Mutations in an antibody Fv against a DUF1858 domain-containing protein

The target was a DUF1858 domain-containing protein from Bacillota: MSKIIDLSKTVYEICTEDSKVIDIMRELGFEGITNPGMLNTAGRFMTLPKGAAMKKISLDKLKEGFESKGYQVKE

The starting antibody Fv, numbered sequentially along each chain, was: VH: QVQLVQSGAEVKKPGASVKVSCKASGYTFTSNDMHWVRQAPGQGLEWMGYIEPKNGNTKYAQNFQDRVTMTRDTSISTAYMELSRLRSDDTAVYYCARDADVKKQTLGLDYWGQGTTVTVSS VL: DIVMSQSPSSLSASVGDRVTITCKSSQSVYSSYLDKNFLAWYQQKPGKSPKLLIYWADKLESGVPDRFSGSGSGTDFTLTISSLQPEDFATYYCQQLYSSYTFGQGTKLEIK

The two are predicted to dock like this:
Amino acid sequence: MSKIIDLSKTVYEICTEDSKVIDIMRELGFEGITNPGMLNTAGRFMTLPKGAAMKKISLDKLKEGFESKGYQVKE
Amino acid sequence: QVQLVQSGAEVKKPGASVKVSCKASGYTFTSNDMHWVRQAPGQGLEWMGYIEPKNGNTKYAQNFQDRVTMTRDTSISTAYMELSRLRSDDTAVYYCARDADVKKQTLGLDYWGQGTTVTVSS
Amino acid sequence: DIVMSQSPSSLSASVGDRVTITCKSSQSVYSSYLDKNFLAWYQQKPGKSPKLLIYWADKLESGVPDRFSGSGSGTDFTLTISSLQPEDFATYYCQQLYSSYTFGQGTKLEIK
Repeated sequence: MSKIIDLSKTVYEICTEDSKVIDIMRELGFEGITNPGMLNTAGRFMTLPKGAAMKKISLDKLKEGFESKGYQVKE
Repeated sequence: QVQLVQSGAEVKKPGASVKVSCKASGYTFTSNDMHWVRQAPGQGLEWMGYIEPKNGNTKYAQNFQDRVTMTRDTSISTAYMELSRLRSDDTAVYYCARDADVKKQTLGLDYWGQGTTVTVSS
Repeated sequence: DIVMSQSPSSLSASVGDRVTITCKSSQSVYSSYLDKNFLAWYQQKPGKSPKLLIYWADKLESGVPDRFSGSGSGTDFTLTISSLQPEDFATYYCQQLYSSYTFGQGTKLEIK
């Protein structure tokens, strides 16, 4: 079992590889991009660091959110 | 240098199936999605679907959903499109086309195969 | 599916003319998350595969002459050829890539 979040991957890739990531992203404030229609379109062009910058979520907060759920974050 | 080379022309009877291949070279095969588009004689372009070579995931156009299967073999950088229960109105040129690299923030079908003519006649 | 309607179906023009071709989508293809329109234009000559001209509605693909330009947003899009050349006589297609990746019916551009 892999619990690694690779920040170089798109939001689409990360969420389709592990659907539990969707809930974590919503808790962190990524409600728009996690909708199925947006995930399949804009999500293919978005990374977590880029989305975090747009939502004014620090990279540290992003990492903490995933780490608190048992994920390792790979930059 | 990117090149998509398709299998040769096919003549089929109604009710049969056809499988067209598309061999990719000049780039990392798994880095880009592969689309299939057909064009009936004298008609426009019709999108059929795509496959993500990295994982095998597909999306099909609604009117082909029941009859099309897209697969790939990453060991030989080749995508396949199979259309079953052929009818005479499936006579067309079938193209594979590479989706642009999303990491480069580009969009569209940037490289196309030469096309494969499939003729369905009784 | 999003229906793409091109206008006109065909037109005749002379070398040096300014040509405009329109494409209208049944639903918006604009993404507010990216501030981009999921629209591309292609050129196809008889017996040849299509060639990508423009992506994101207004971005010129590498190697495409700058007499080609694209504009529009949401549902209404235009391809413009500022000074028609002999090699520009072809059929042109728009395509939305927002969902289901549908093409317009095509616009045939012929020499007058």

All structures and binding outcomes here were computed predictions, untested by experiment.

Mutant 1. We begin with light-chain Y33K/Y98F. Y33 lay against target G32 and M38, while Y98 grazed target M38 and T41. The mutant was predicted to bind comparably to the starting design, which remained our template. It could not be placed confidently on the target, so contacts offered no explanation.

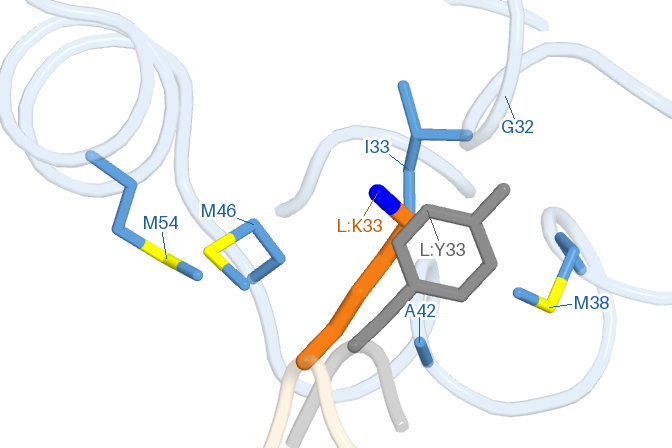
Light-chain Y33K, with the old side chain gray, the new one orange, and target residues, including G32 and M38, blue. The close-ups each come from a single predicted structure, whose polar contacts are dashed; only those that persist from model to model count as bonds in the text.

Mutant 2. Heavy-chain E52N came with light-chain Y98R. E52 packed against and hydrogen-bonded to target Y12 and formed a salt bridge with target R44; Y98 brushed target M38 and T41. Judged against the template, the pair diminished predicted binding and was dropped. No reliable pose emerged. Losing an acid near R44 may have hurt, but neither mutation was tested alone.

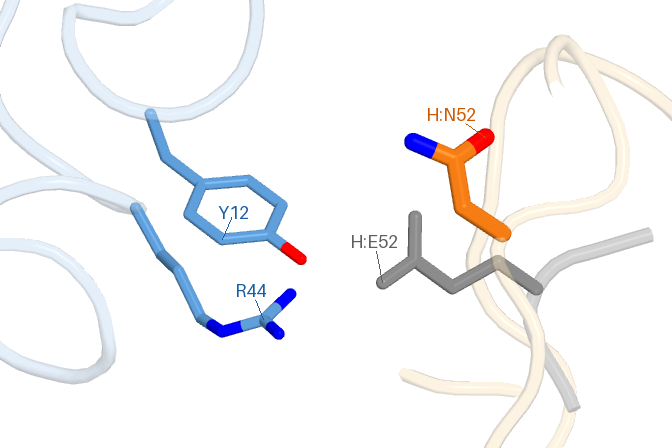
Heavy-chain E52N with target Y12 and R44.

Mutant 3. Light-chain S31Q changed a CDR-L1 serine that scarcely reached target A42. Introducing it raised predicted binding greatly, and this became the template. The glutamine packed against target M38 and A42 and hydrogen-bonded to T41, so its longer reach and polar tip probably suited this helical patch. Elsewhere, heavy-chain K54 gained a salt bridge to target E17, though it also approached the like-charged target K9.

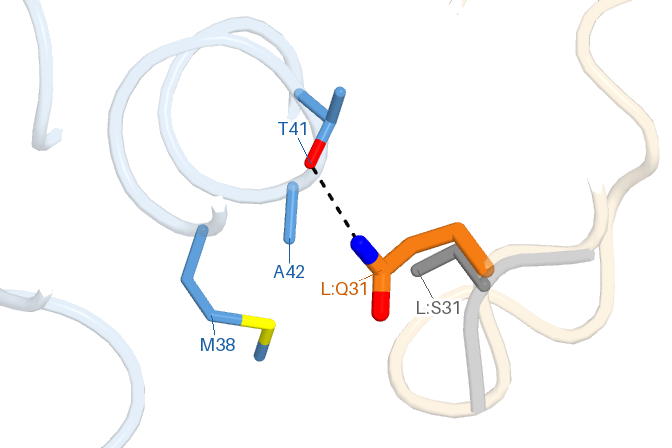
Light-chain S31Q with target M38, T41 and A42.

Mutant 4. Heavy-chain T106M, in CDR-H3, accompanied light-chain W56I, in CDR-L2. T106 grazed target F45, and W56 packed against it. This was a weaker predicted binder than the template and was set aside. Neither new residue held a steady contact, and the pose shifted, adding contacts to target Y12, N40 and T41 but breaking both salt bridges of heavy-chain K54. Removing an aromatic partner of F45 was a plausible cause, though the methionine could have contributed.

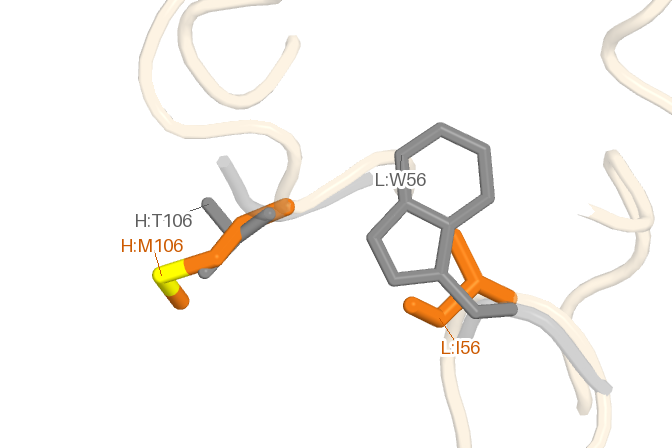
Light-chain W56I and heavy-chain T106M, with the old binder superimposed on the new pose.

Mutant 5. Heavy-chain D33E/E52D altered two acids, in CDR-H1 and CDR-H2, that both paired with target R44; E52 also held target Y12. Relative to the template, the mutations diminished modelled binding and were not kept. E33 preserved its salt bridge, but D52 had no stable contact, suggesting that aspartate was too short there, although the two effects were not separated.

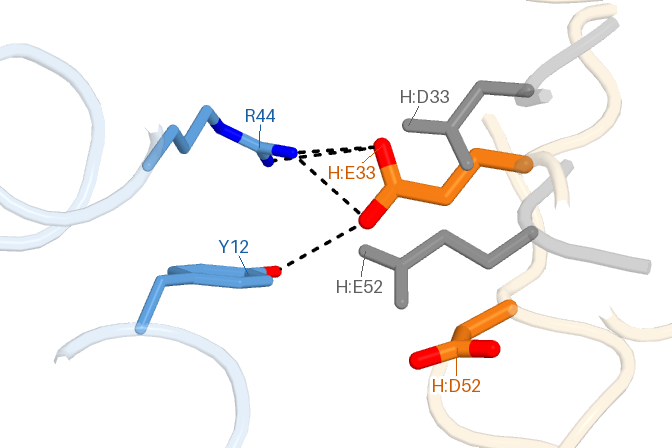
Heavy-chain D33E/E52D with target Y12 and R44.

Mutant 6. Heavy-chain D33R reversed the charge of a residue salt-bridged to target R44. Introducing it was predicted to raise binding, and it entered the template. The new arginine hydrogen-bonded to target Y12 and N40 and packed against R44 despite their like charges, while heavy-chain D99 picked up a salt bridge to R44. These gains apparently outweighed the lost links from heavy-chain Y50 to target R44 and from heavy-chain K54 to target E13.

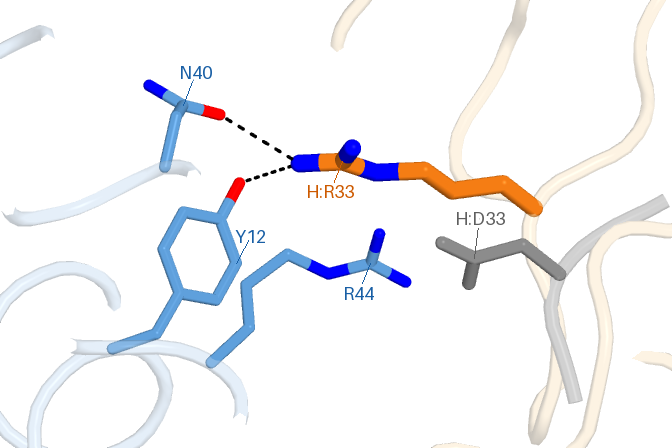
Heavy-chain D33R with target Y12, N40 and R44.

Mutant 7. Light-chain S32Y/Y33L changed neighbors in CDR-L1. S32 had no steady partner, while Y33 by now lay against target I33, M38, A42, M46 and M54. The mutant was a stronger predicted binder than the template and replaced it. Y32 packed against target M38, and L33 against M38 and A42. Surrounding that methionine may have mattered more than the old tyrosine's broad reach, but the credit belonged to the pair.

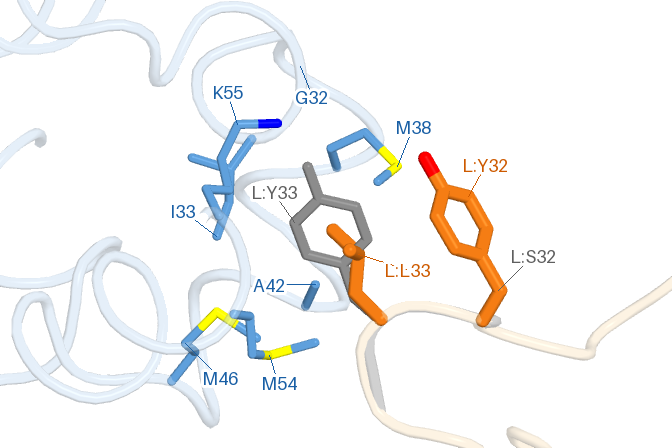
Light-chain S32Y/Y33L with target residues including M38, A42, M46 and M54.

Mutant 8. Light-chain L33V shortened the leucine resting on target M38 and A42. It made no appreciable change in predicted binding, so the template kept leucine. Valine touched the same two residues, and light-chain Q31 added packing against target T41. A smaller aliphatic side chain seemed sufficient.

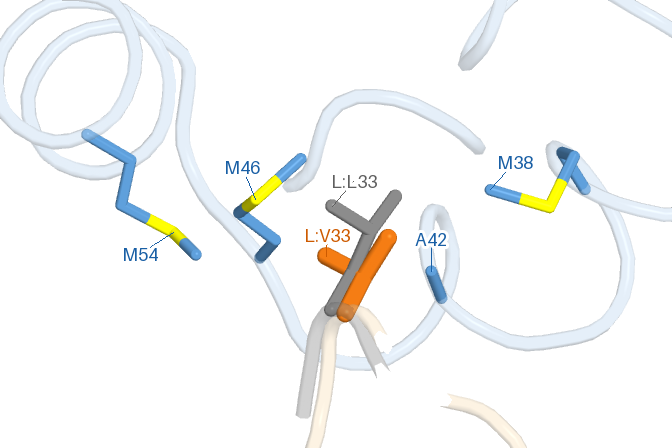
Light-chain L33V with target M38, A42, M46 and M54.

Mutant 9. Light-chain F38Y added a hydroxyl to a CDR-L1 ring that sat against target T41 and F45. Introducing it lowered computed binding, and phenylalanine stayed. The tyrosine kept both contacts and even hydrogen-bonded to the backbone of T41, so the contacts did not explain the loss. Perhaps burying the hydroxyl cost more than the bond repaid.

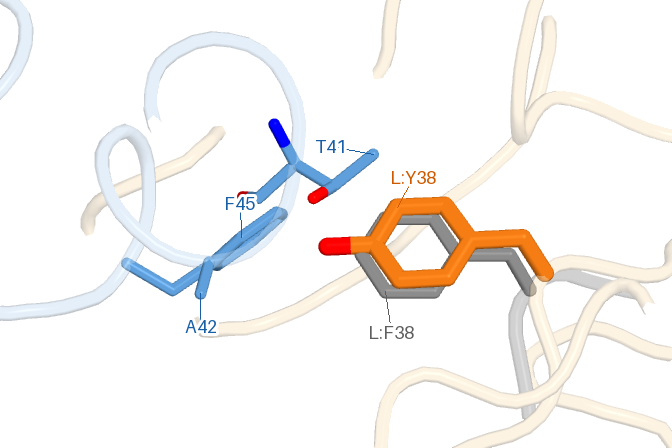
Light-chain F38Y with target T41, A42 and F45.

Mutant 10. Heavy-chain D99E lengthened the CDR-H3 acid paired with target R44. The mutant was expected to bind about as well as the template, which was retained. Glutamate formed the same salt bridge, suggesting that this position tolerated either length of acid.

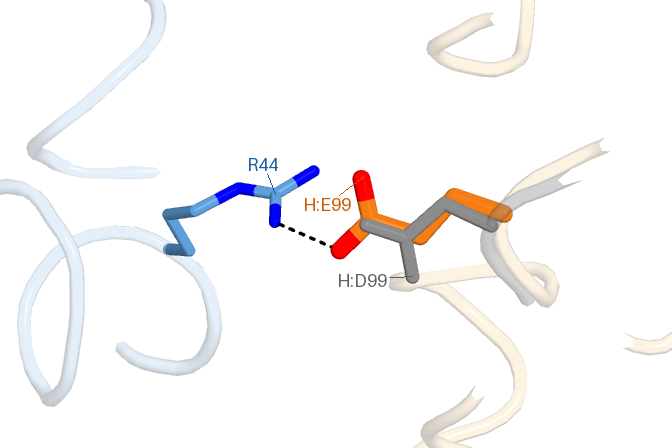
Heavy-chain D99E with target R44.

Mutant 11. Heavy-chain D99E/T106N combined that change beside target R44 with a mutation of the threonine that skimmed target F45. Judged against the template, the pair left predicted binding much the same and was not carried forward. E99 kept the salt bridge, and N106 likewise only skimmed F45, probably too lightly to matter.

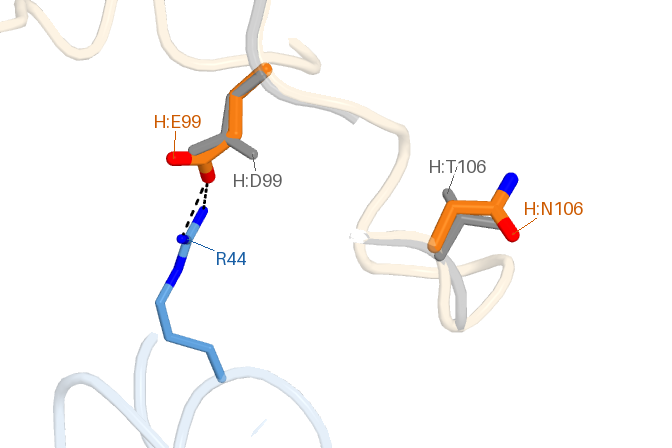
Heavy-chain D99E/T106N with target R44.

Mutant 12. Light-chain W56F put a smaller ring where tryptophan met target F45. Introducing it left modelled binding intact, and the template stood. Phenylalanine still packed against F45, as the isoleucine of mutant 4 had not, which suggested that either aromatic ring could serve.

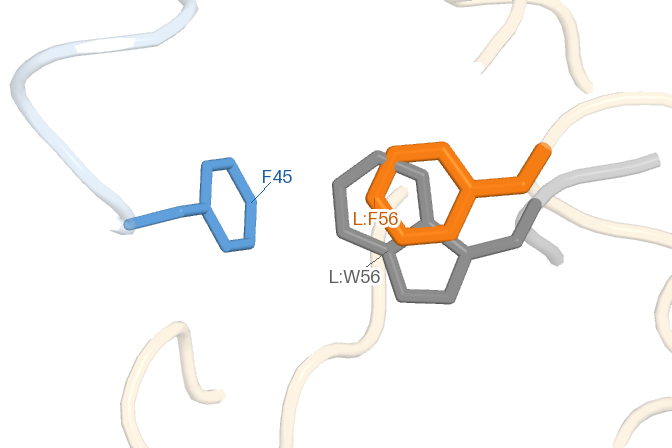
Light-chain W56F with target F45.

Mutant 13. Light-chain Y32I replaced the tyrosine lying against target M38. The result was a comparable predicted binder, and the template was unchanged. Isoleucine made no lasting contact, so the tyrosine's packing appeared dispensable. That pointed toward light-chain Y33L as the useful part of mutant 7, without proving it.

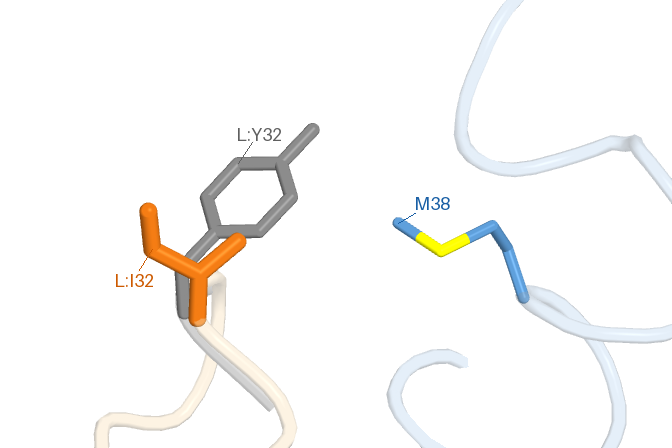
Light-chain Y32I with target M38.

Mutant 14. Heavy-chain R33S removed the arginine that hydrogen-bonded to target Y12 and N40 and leaned on R44. Compared with the template, it diminished predicted binding, so arginine stayed. Serine found no steady partner, and heavy-chain D99 lost its salt bridge. Heavy-chain Y50 and E52 regained target R44, and heavy-chain K54 regained target E13, but these links apparently could not compensate.

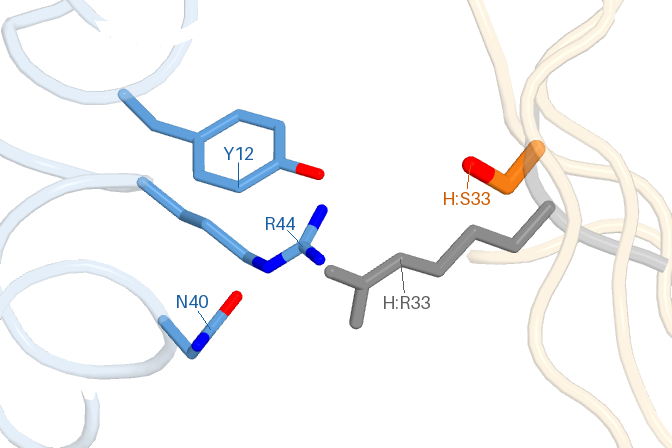
Heavy-chain R33S with target Y12, N40 and R44.

Mutant 15. Light-chain Y101S shortened a CDR-L3 residue that hydrogen-bonded to target N40. Introducing it was predicted to leave binding intact, and the template kept tyrosine. Serine made no consistent contact, so that hydrogen bond probably contributed little.

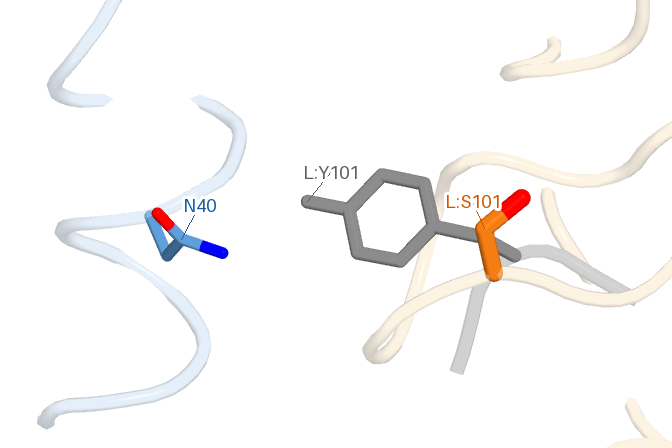
Light-chain Y101S with target N40.

Mutant 16. Heavy-chain R33D put the original aspartate in place of the arginine contacting target Y12, N40 and R44. This was a weaker predicted binder than the template and was not kept. The aspartate paired with target R44 again, and heavy-chain Y50 and K54 recovered their earlier links, but the arginine's hydrogen bonds and the heavy-chain D99 salt bridge disappeared. As with serine, a short side chain seemed unable to support that network.

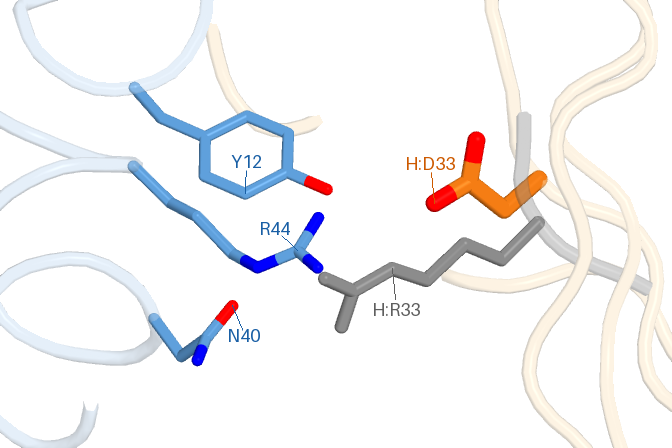
Heavy-chain R33D with target Y12, N40 and R44.

The best-ranked design overall was mutant 7, carrying heavy-chain D33R and light-chain S31Q/S32Y/Y33L: VH: QVQLVQSGAEVKKPGASVKVSCKASGYTFTSNRMHWVRQAPGQGLEWMGYIEPKNGNTKYAQNFQDRVTMTRDTSISTAYMELSRLRSDDTAVYYCARDADVKKQTLGLDYWGQGTTVTVSS VL: DIVMSQSPSSLSASVGDRVTITCKSSQSVYQYLLDKNFLAWYQQKPGKSPKLLIYWADKLESGVPDRFSGSGSGTDFTLTISSLQPEDFATYYCQQLYSSYTFGQGTKLEIK

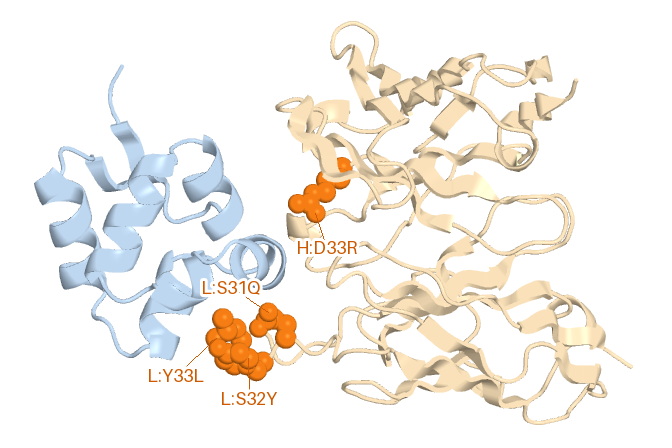
The whole final complex, with the target pale blue, the binder pale orange, and side chains that differ from the start as orange spheres.

This design was predicted to bind far better than the start, with a moderately confident interface. Along target M38, T41, A42 and F45, the predictions favored a largely hydrophobic light-chain surface, with glutamine at position 31 to pack and hydrogen-bond to T41. The rest of that surface took leucine or valine at 33, phenylalanine at 38, and tryptophan or phenylalanine at 56. Light-chain L34 and heavy-chain V102 and Q105 also met target F45 but were never varied, while the light-chain tyrosines at 32 and 101 appeared replaceable.

Around target Y12, N40 and R44, the predictions favored a polar heavy-chain network: arginine at 33, either acid at 99, and probably glutamate at 52. They argued against serine or aspartate at heavy-chain 33 and tyrosine at light-chain 38. Less firmly, because the evidence came from paired mutations, they also argued against shortening heavy-chain E52 or removing the aromatic ring at light-chain 56.